Mutating a nanobody against arsenate reductase

The target was an arsenate reductase from Eubacteriales, possibly a single domain of the protein. The site combined its N-terminal loop, a short strand, part of a helix and the C-terminal tail. All structures and binding effects described here were computed, not measured.

Target sequence: MELEYRNIVKKPLTVEELIDLAKLGEVSILSLLNKRSKTYKELGKELQESDEMAVADFLATNPKAIIRPLVVENNKLTIGFKPEPK

Starting nanobody: DVQLQESGGGSVQAGGSLTLSCTASGLDVSDDDLGWYRQAPGKERELIATIDPDGDANYKDSVQGRFIITRDNTGDNTKSTVTLQMNRLKPEDTAVYYCNTVEDFRPPLTWGQGTRVTVSS

Backbone model:
Amino acid sequence: MELEYRNIVKKPLTVEELIDLAKLGEVSILSLLNKRSKTYKELGKELQESDEMAVADFLATNPKAIIRPLVVENNKLTIGFKPEPK
Amino acid sequence: DVQLQESGGGSVQAGGSLTLSCTASGLDVSDDDLGWYRQAPGKERELIATIDPDGDANYKDSVQGRFIITRDNTGDNTKSTVTLQMNRLKPEDTAVYYCNTVEDFRPPLTWGQGTRVTVSS
Repeated sequence: MELEYRNIVKKPLTVEELIDLAKLGEVSILSLLNKRSKTYKELGKELQESDEMAVADFLATNPKAIIRPLVVENNKLTIGFKPEPK
Repeated sequence: DVQLQESGGGSVQAGGSLTLSCTASGLDVSDDDLGWYRQAPGKERELIATIDPDGDANYKDSVQGRFIITRDNTGDNTKSTVTLQMNRLKPEDTAVYYCNTVEDFRPPLTWGQGTRVTVSS
């Protein structure tokens, strides 16, 4: 996976890229879904959230529903805001 | 490349309020997500608030409910003004504050000088 500067709203992630990011972050694809987004509130009612491929397809076609930013540092994925360090 | 100029920092006592301003200039910057970052002494720069081109805002938990980000895209596509209203300030909010675009995968490379906020107890 190429990790360059990218605005994932302007250049959406593919389903394959979403799967790869979830694997890198050791999280489910559902963890990338921003349920507070306007896009999710308008379009997510029919989404079967237990179906990871349905979620991946939803996020690939609706990138404004992804939690942003997605940052990769030292092979670790940070979703949204960094947690407070201890 | 985006040019960034932050202002509005200063010293306030805990519980006080301060408003930061940022002018972001660059090609199509009105279509970019914008955000505020801060860097406390001895710590890494961290993103604390974002706002998309439509005005939808998101906040780090430590500032949620106290800080309000807004933007104004008046004029052409090459300028945006971004504001951070900071209320109920705490000493732990002491930092240099920066605005920038919000990019995926890697943090932005180009930064302004920032604006210093000092909150004394």

Residues are numbered sequentially along each chain, without an antibody numbering scheme. In the starting model, the binder's CDR3 ran along the target's L3 to I8 and R68 to V72. CDR1 formed salt bridges with the target's K10 and R68, while CDR2 and framework residues met its F81, K82 and E84. Every mutation below was made in the binder, on the running best.

Step 1. F105R changed a CDR3 phenylalanine that lay against the target's L3, R6, I8, L13 and L21 and shared backbone hydrogen bonds with L70 and V72. The substitution sharply reduced predicted affinity, and the starting design remained the running best. No reliable bound arrangement emerged. A long, charged side chain probably suited this largely hydrophobic pocket poorly.

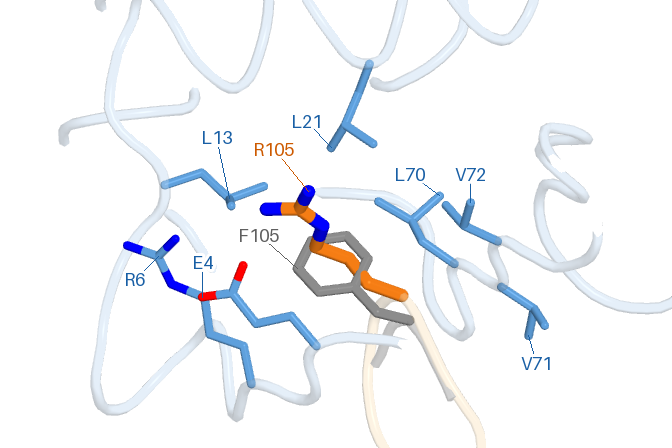
F105R near the target's R6, L13, L21 and L70 to V72, with the old side chain gray, the new one orange and target residues blue. In every panel, a dashed line is a polar contact in that particular model; some don't hold up in repeat predictions, and the text doesn't count them.

Step 2. V102D/R106V/P107L altered CDR3. V102 had touched the target's P69 and hydrogen-bonded through its backbone to R68. R106 had bonded to the target's L3 backbone and leaned on Y5, which also bonded to the backbone of P107. The predicted change in binding was a large decrease, and the set was dropped. The complex could not be modelled with confidence, and no mutation could be singled out.

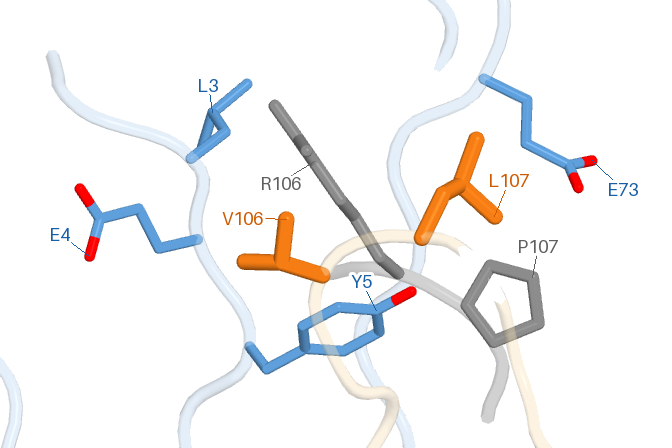
R106V and P107L, overlaid on the earlier design's pose, with the target's L3, E4, Y5 and E73.

Step 3. F105W put a larger aromatic group in place of the phenylalanine among the target's L3, I8, L13 and L21. For this variant, predicted affinity declined steeply, so F105 stayed. Its placement on the target was uncertain. Tryptophan kept the hydrophobic character, which suggested that the pocket also limited size or shape.

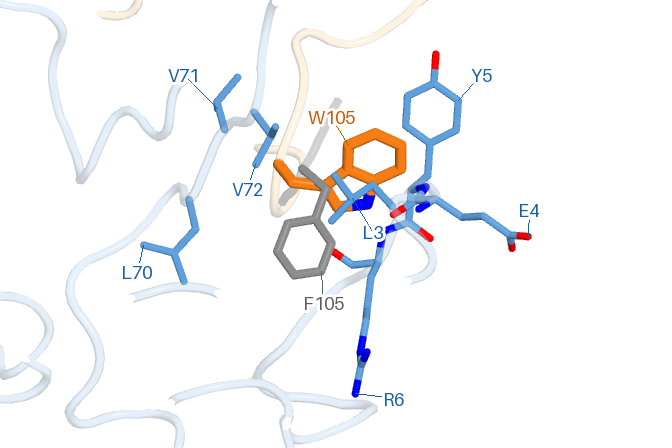
F105W, overlaid on the earlier design's pose, with the target's L3 to R6 and L70 to V72.

Step 4. F105L/P107N shrank the same pocket residue and replaced the proline whose backbone bonded to the target's Y5. Carrying both, the binder was predicted to bind worse than the running best, and the pair was set aside. No dependable structure showed whether the smaller side chain, a more flexible loop or both were responsible.

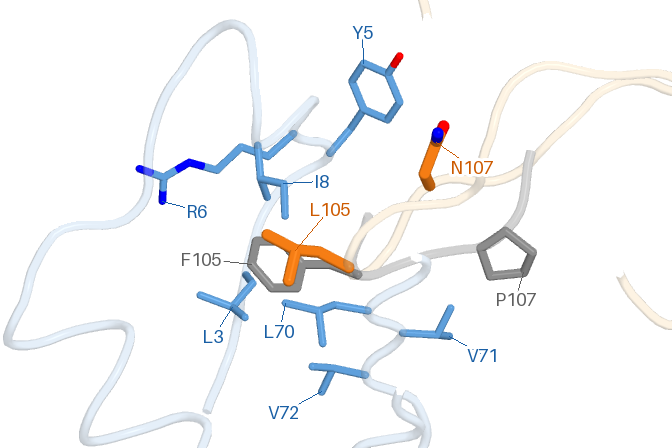
F105L and P107N with the target's L3, Y5, R6, I8 and L70 to V72.

Step 5. T50D/D104V changed a CDR2 threonine resting on the target's F81 and a well-connected CDR3 aspartate. D104 had formed a salt bridge with the target's R68, lain against I8 and hydrogen-bonded to the backbones of R6, I8 and L70. With these mutations, the modelled grip was far weaker, and neither was kept. The binder found no convincing position. Valine could not supply aspartate's polar bonds, though a new charge beside F81 may also have hurt.

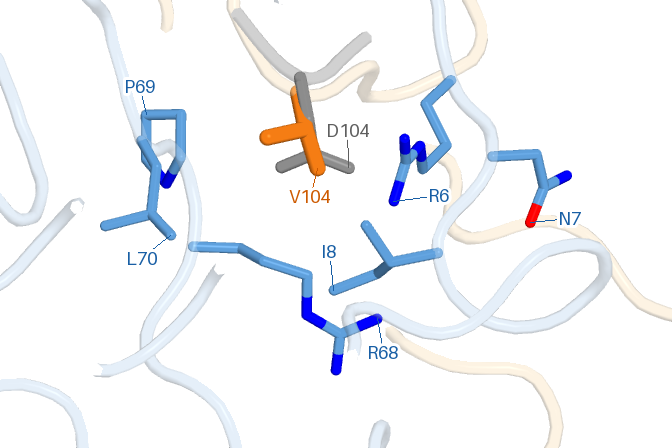
D104V with the target's R6 to I8 and R68 to L70.

Step 6. D33S/T50P/P107V touched every CDR. D33 had paired with the target's R68, T50 had contacted F81, and the P107 backbone had bonded to Y5. The combination greatly reduced computed binding and was discarded. The bound structure was unresolved. Losing a charge pair and moving a proline's backbone constraint to another part of the binder were both plausible costs.

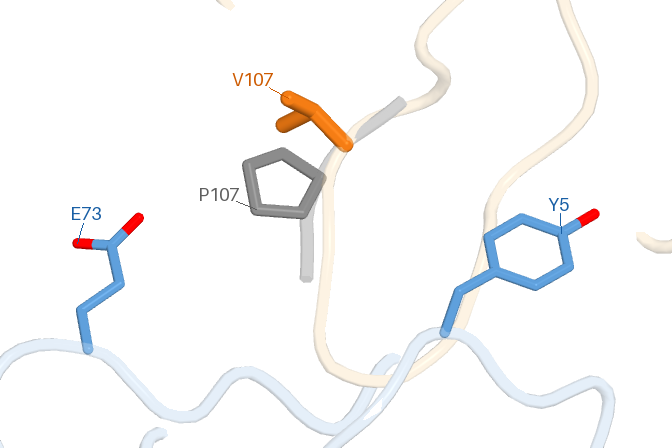
P107V with the target's Y5 and E73.

Step 7. L109P replaced a leucine late in CDR3 that rested on the target's Y5. The substitution enhanced predicted affinity and became the running best. Proline still lay against Y5. The binder's E103 gained a hydrogen bond to the target's N7 backbone, while P107 lost its bond to Y5. A run of prolines from 107 to 109 may have stiffened the loop in a shape suited to the site.

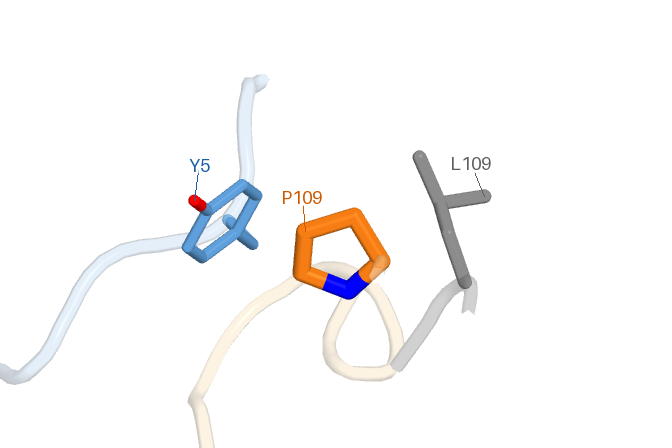
L109P beside the target's Y5.

Step 8. N58E/P109L changed a CDR2 asparagine, which now bonded to the target's R36 and touched F81, and restored leucine in place of the proline on Y5. The predicted change in binding was a decrease, so N58 and P109 stayed. E58 kept the F81 contact but bonded to the target's N34 instead. L109 made no lasting contact, and the bond from the binder's E103 to N7 disappeared. Undoing step 7 could explain the loss, leaving the effect of N58E unclear.

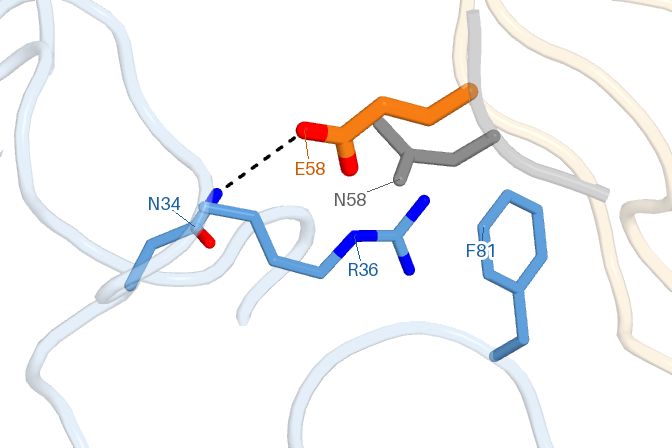
N58E with the target's N34, R36 and F81.

Step 9. D104N removed the charge from the aspartate that paired with the target's R68 and bonded to the backbones of R6, I8 and L70. For this variant, predicted affinity declined, and D104 was retained. Asparagine still bonded to R6 and L70, but lost the salt bridge and the I8 hydrogen bond. The binder's V102 also lost its bond to R68. New links from the binder's D52 to R68 and D56 to the target's K38 apparently did not compensate, suggesting that the charge mattered at 104 itself.

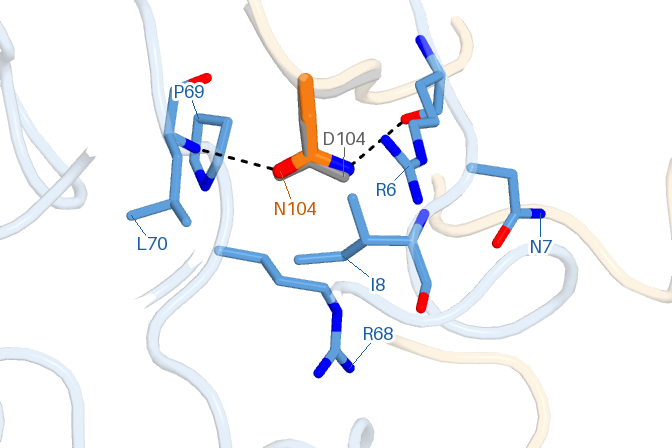
D104N with the target's R6 to I8 and R68 to L70.

Step 10. S30R/F105L changed a CDR1 serine with no persistent target contact, along with the phenylalanine in the pocket by the target's L3, I8, L13 and L21. Carrying both, the binder was predicted to bind better, and it became the running best. R30 made no persistent contact either. L105 kept the backbone bonds to L70 and V72 and touched L3, R6 and L21, a smaller footprint than before. The contacts did not explain the gain. Leucine was evidently tolerated here, so step 4 may have reflected P107N or the different background.

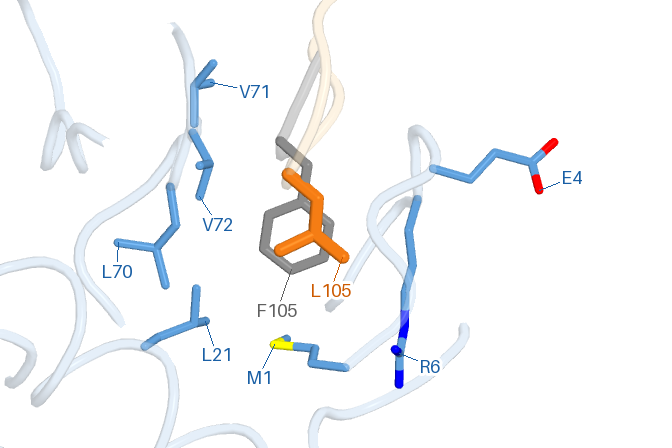
F105L with the target's M1, E4, R6, L21 and L70 to V72.

Step 11. D31N/V102F/E103N changed CDR1 and CDR3. D31 had only grazed the target's K10, V102 had bonded to R68 and touched P69, and E103 had contacted Y5 and the N7 backbone. With these mutations, the modelled grip improved, and all were carried forward. N31 bonded through its backbone to K10, F102 lay across R68 and P69, and N103 fitted against Y5, R6 and N7, hydrogen-bonding to N7. The binder's T101 gained bonds to Y5 and L105 reached I8, while T50 left F81 and R106 lost a backbone partner in V72. Closer packing around CDR3 probably helped, though no one mutation could be credited.

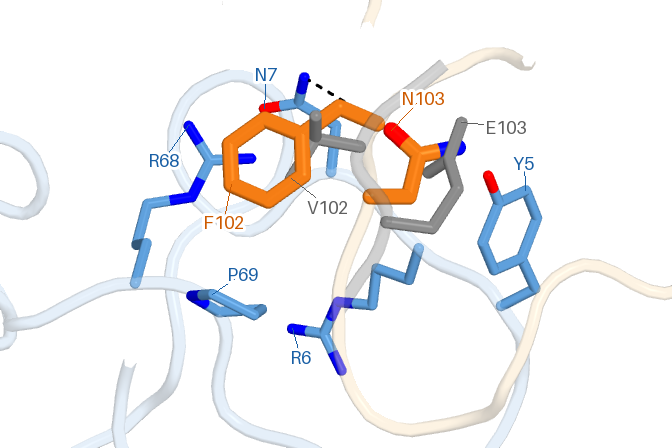
V102F and E103N with the target's Y5 to N7, R68 and P69.

Step 12. Y59F/D104F/L105Y changed a CDR2 tyrosine that brushed the target's F81, the aspartate paired with R68 and the leucine in the hydrophobic pocket. Relative to the running best, the variant greatly reduced predicted binding and was not kept. No trustworthy complex was obtained. Adjacent aromatic rings may have crowded the site while removing the polar bonds of D104.

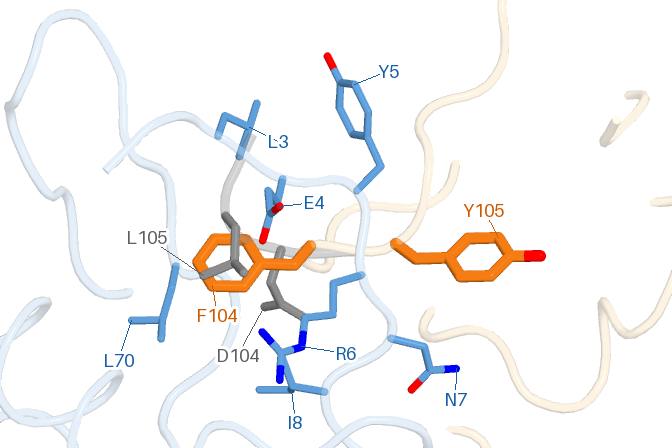
D104F and L105Y with the target's L3 to I8 and L70.

Step 13. P109T replaced the proline resting on the target's Y5. The substitution strongly reduced predicted affinity, so proline stayed. Threonine had no stable target contact, and the binder's L105 lost touch with I8. That change further along the loop supported the idea that P109 helped position CDR3.

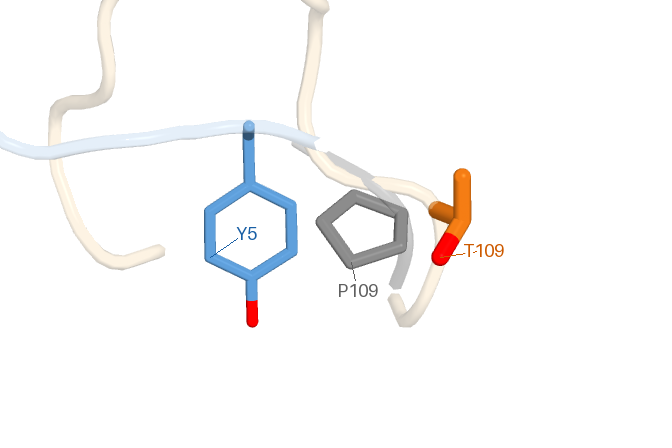
P109T beside the target's Y5.

Step 14. P108F changed the neighboring proline, which also lay against the target's Y5. The predicted change in binding was a large decrease, and P108 was retained. The model gave no clear binding mode. Any benefit from pairing aromatic rings was presumably outweighed by added bulk or lost backbone rigidity.

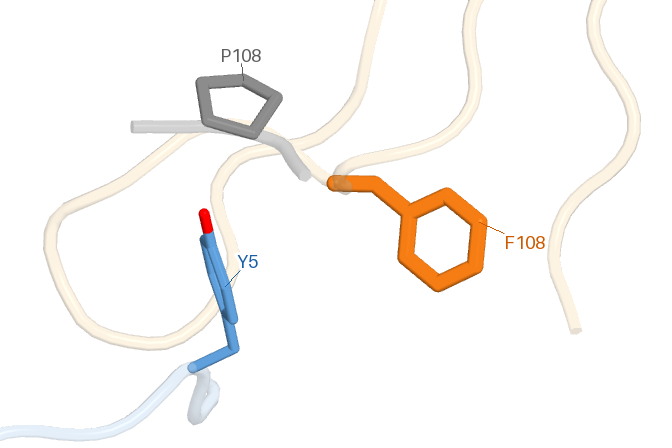
P108F beside the target's Y5.

Step 15. D104M put a flexible, nonpolar side chain in place of the aspartate linking the target's R68 with the backbones of I8 and L70. For this variant, predicted affinity fell steeply, and D104 stayed. The docking was uncertain. Methionine offered neither the charge nor comparable hydrogen bonding, which may explain why it fared worse than asparagine had on an earlier background.

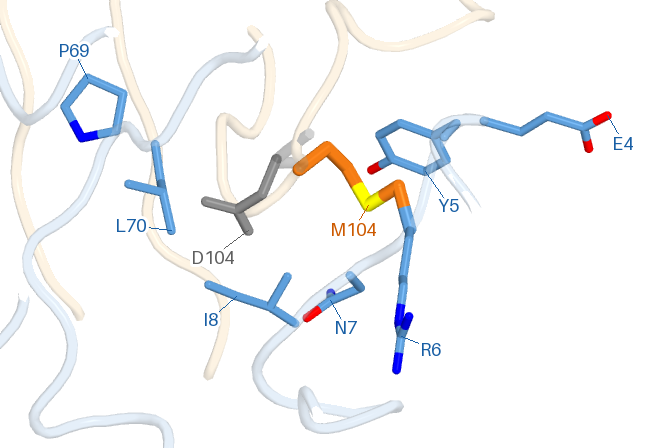
D104M with the target's E4 to I8, P69 and L70.

Step 16. T50D/N58S/P108D changed T50, by now without a regular target contact, N58 on the target's F81, and P108 on Y5. Carrying these, the binder was predicted to bind far worse than the running best, which stood. There was no reliable structure to interpret. Acidic groups near the aromatic surfaces or a looser CDR3 could each have contributed.

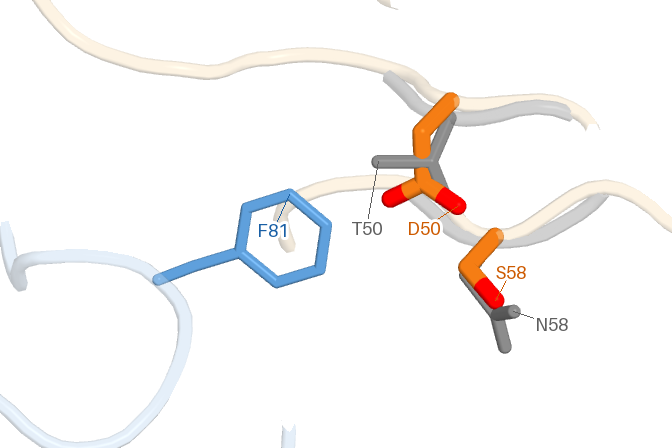
T50D and N58S, overlaid on the earlier design's pose, with the target's F81.

Step 17. N31D/F102G reverted the asparagine whose backbone bonded to the target's K10 and removed the ring covering R68 and P69. With this pair, the modelled grip was much weaker, and it was dropped. D31 touched K10 without the hydrogen bond, and G102 scarcely reached P69. The binder's D32 replaced D33 as a partner of the target's N7. Lost packing at 102 was a likely cause, although it was not isolated.

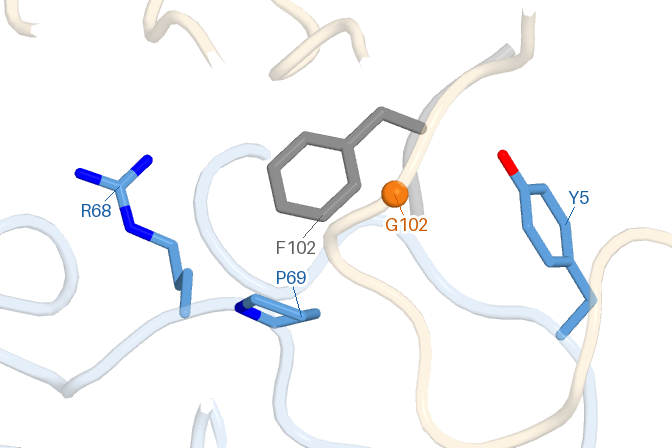
F102G with the target's Y5, R68 and P69.

Step 18. F102V/L105F restored the starting residues over the target's R68 and P69 and in the hydrophobic pocket. The double reversion greatly reduced predicted binding and was not adopted. V102 touched only P69, while F105 kept leucine's contacts and added E4. The binder's T50 regained F81, but T101 lost its bonds to Y5 and D33 its bond to N7. The loop seemed to sit better with the ring at 102 and the smaller residue at 105.

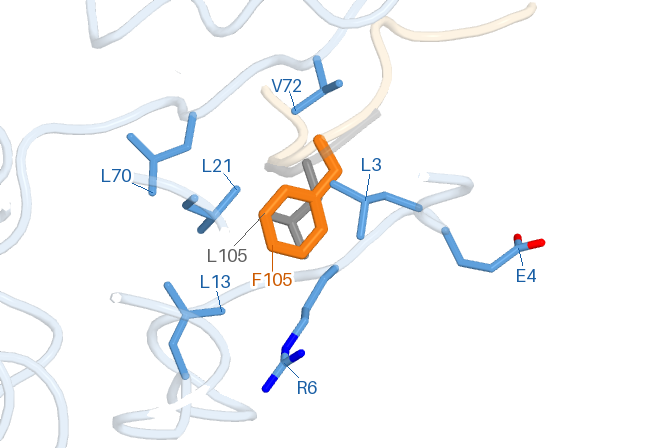
L105F with the target's L3, E4, R6, L13, L21, L70 and V72.

Step 19. N103E/P109R changed the asparagine fitted against the target's Y5 to N7 and the proline on Y5. The substitutions sharply reduced predicted affinity, leaving the running best unchanged. E103 touched only R6, and R109 held no contact. The binder's T101 lost its bonds to Y5, and L105 exchanged L3 for L70. Given step 13, losing the proline may have been enough to unsettle the loop.

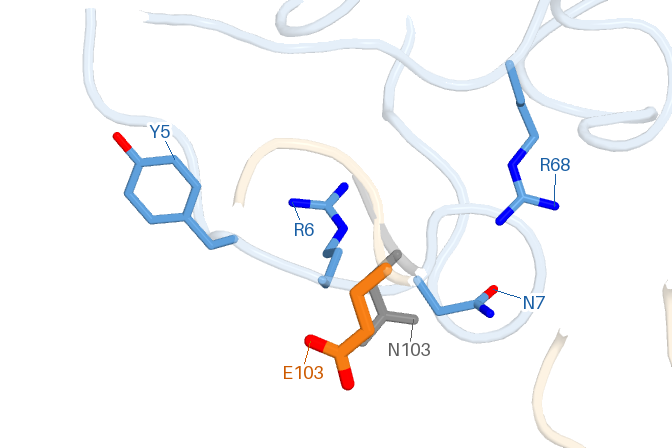
N103E with the target's Y5 to N7 and R68.

The best design overall came from step 11 and carried S30R/D31N/V102F/E103N/F105L/L109P. It was predicted to bind far better than the start, with a confidently modelled interface.

Final nanobody: DVQLQESGGGSVQAGGSLTLSCTASGLDVRNDDLGWYRQAPGKERELIATIDPDGDANYKDSVQGRFIITRDNTGDNTKSTVTLQMNRLKPEDTAVYYCNTFNDLRPPPTWGQGTRVTVSS

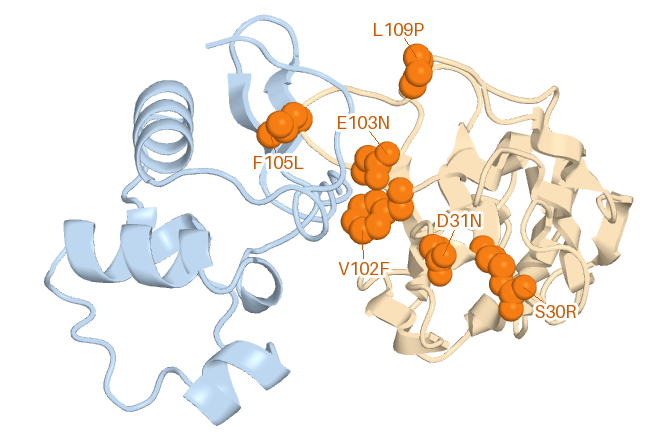
The final complex, with the target pale blue, the binder pale orange and side chains that differ from the start as orange spheres.

The predictions favored an interface carried by CDR3. The clearest preferences were for aspartate at 104, facing the target's R68 and nearby backbone, and prolines at 108 and 109 against Y5. Position 105 suited a moderately sized hydrophobic residue that allowed backbone pairing with the target's L70 and V72, with leucine in the best design. Phenylalanine at 102 over R68 and P69 and asparagine at 103 beside N7 were favored as part of a combination.

Around that core, the best model kept the binder's D32, D33 and E44 paired with the target's K10, R68 and K82, and its L47, N58 and K60 on F81. The binder's E46 sat near the target's like-charged E84, a possible repulsion that went untested. The predictions argued against arginine or tryptophan at 105, uncharged residues at 104, and replacing the prolines at 108 or 109. Changes at 50 and 107 also fared poorly, but were only ever made alongside other mutations.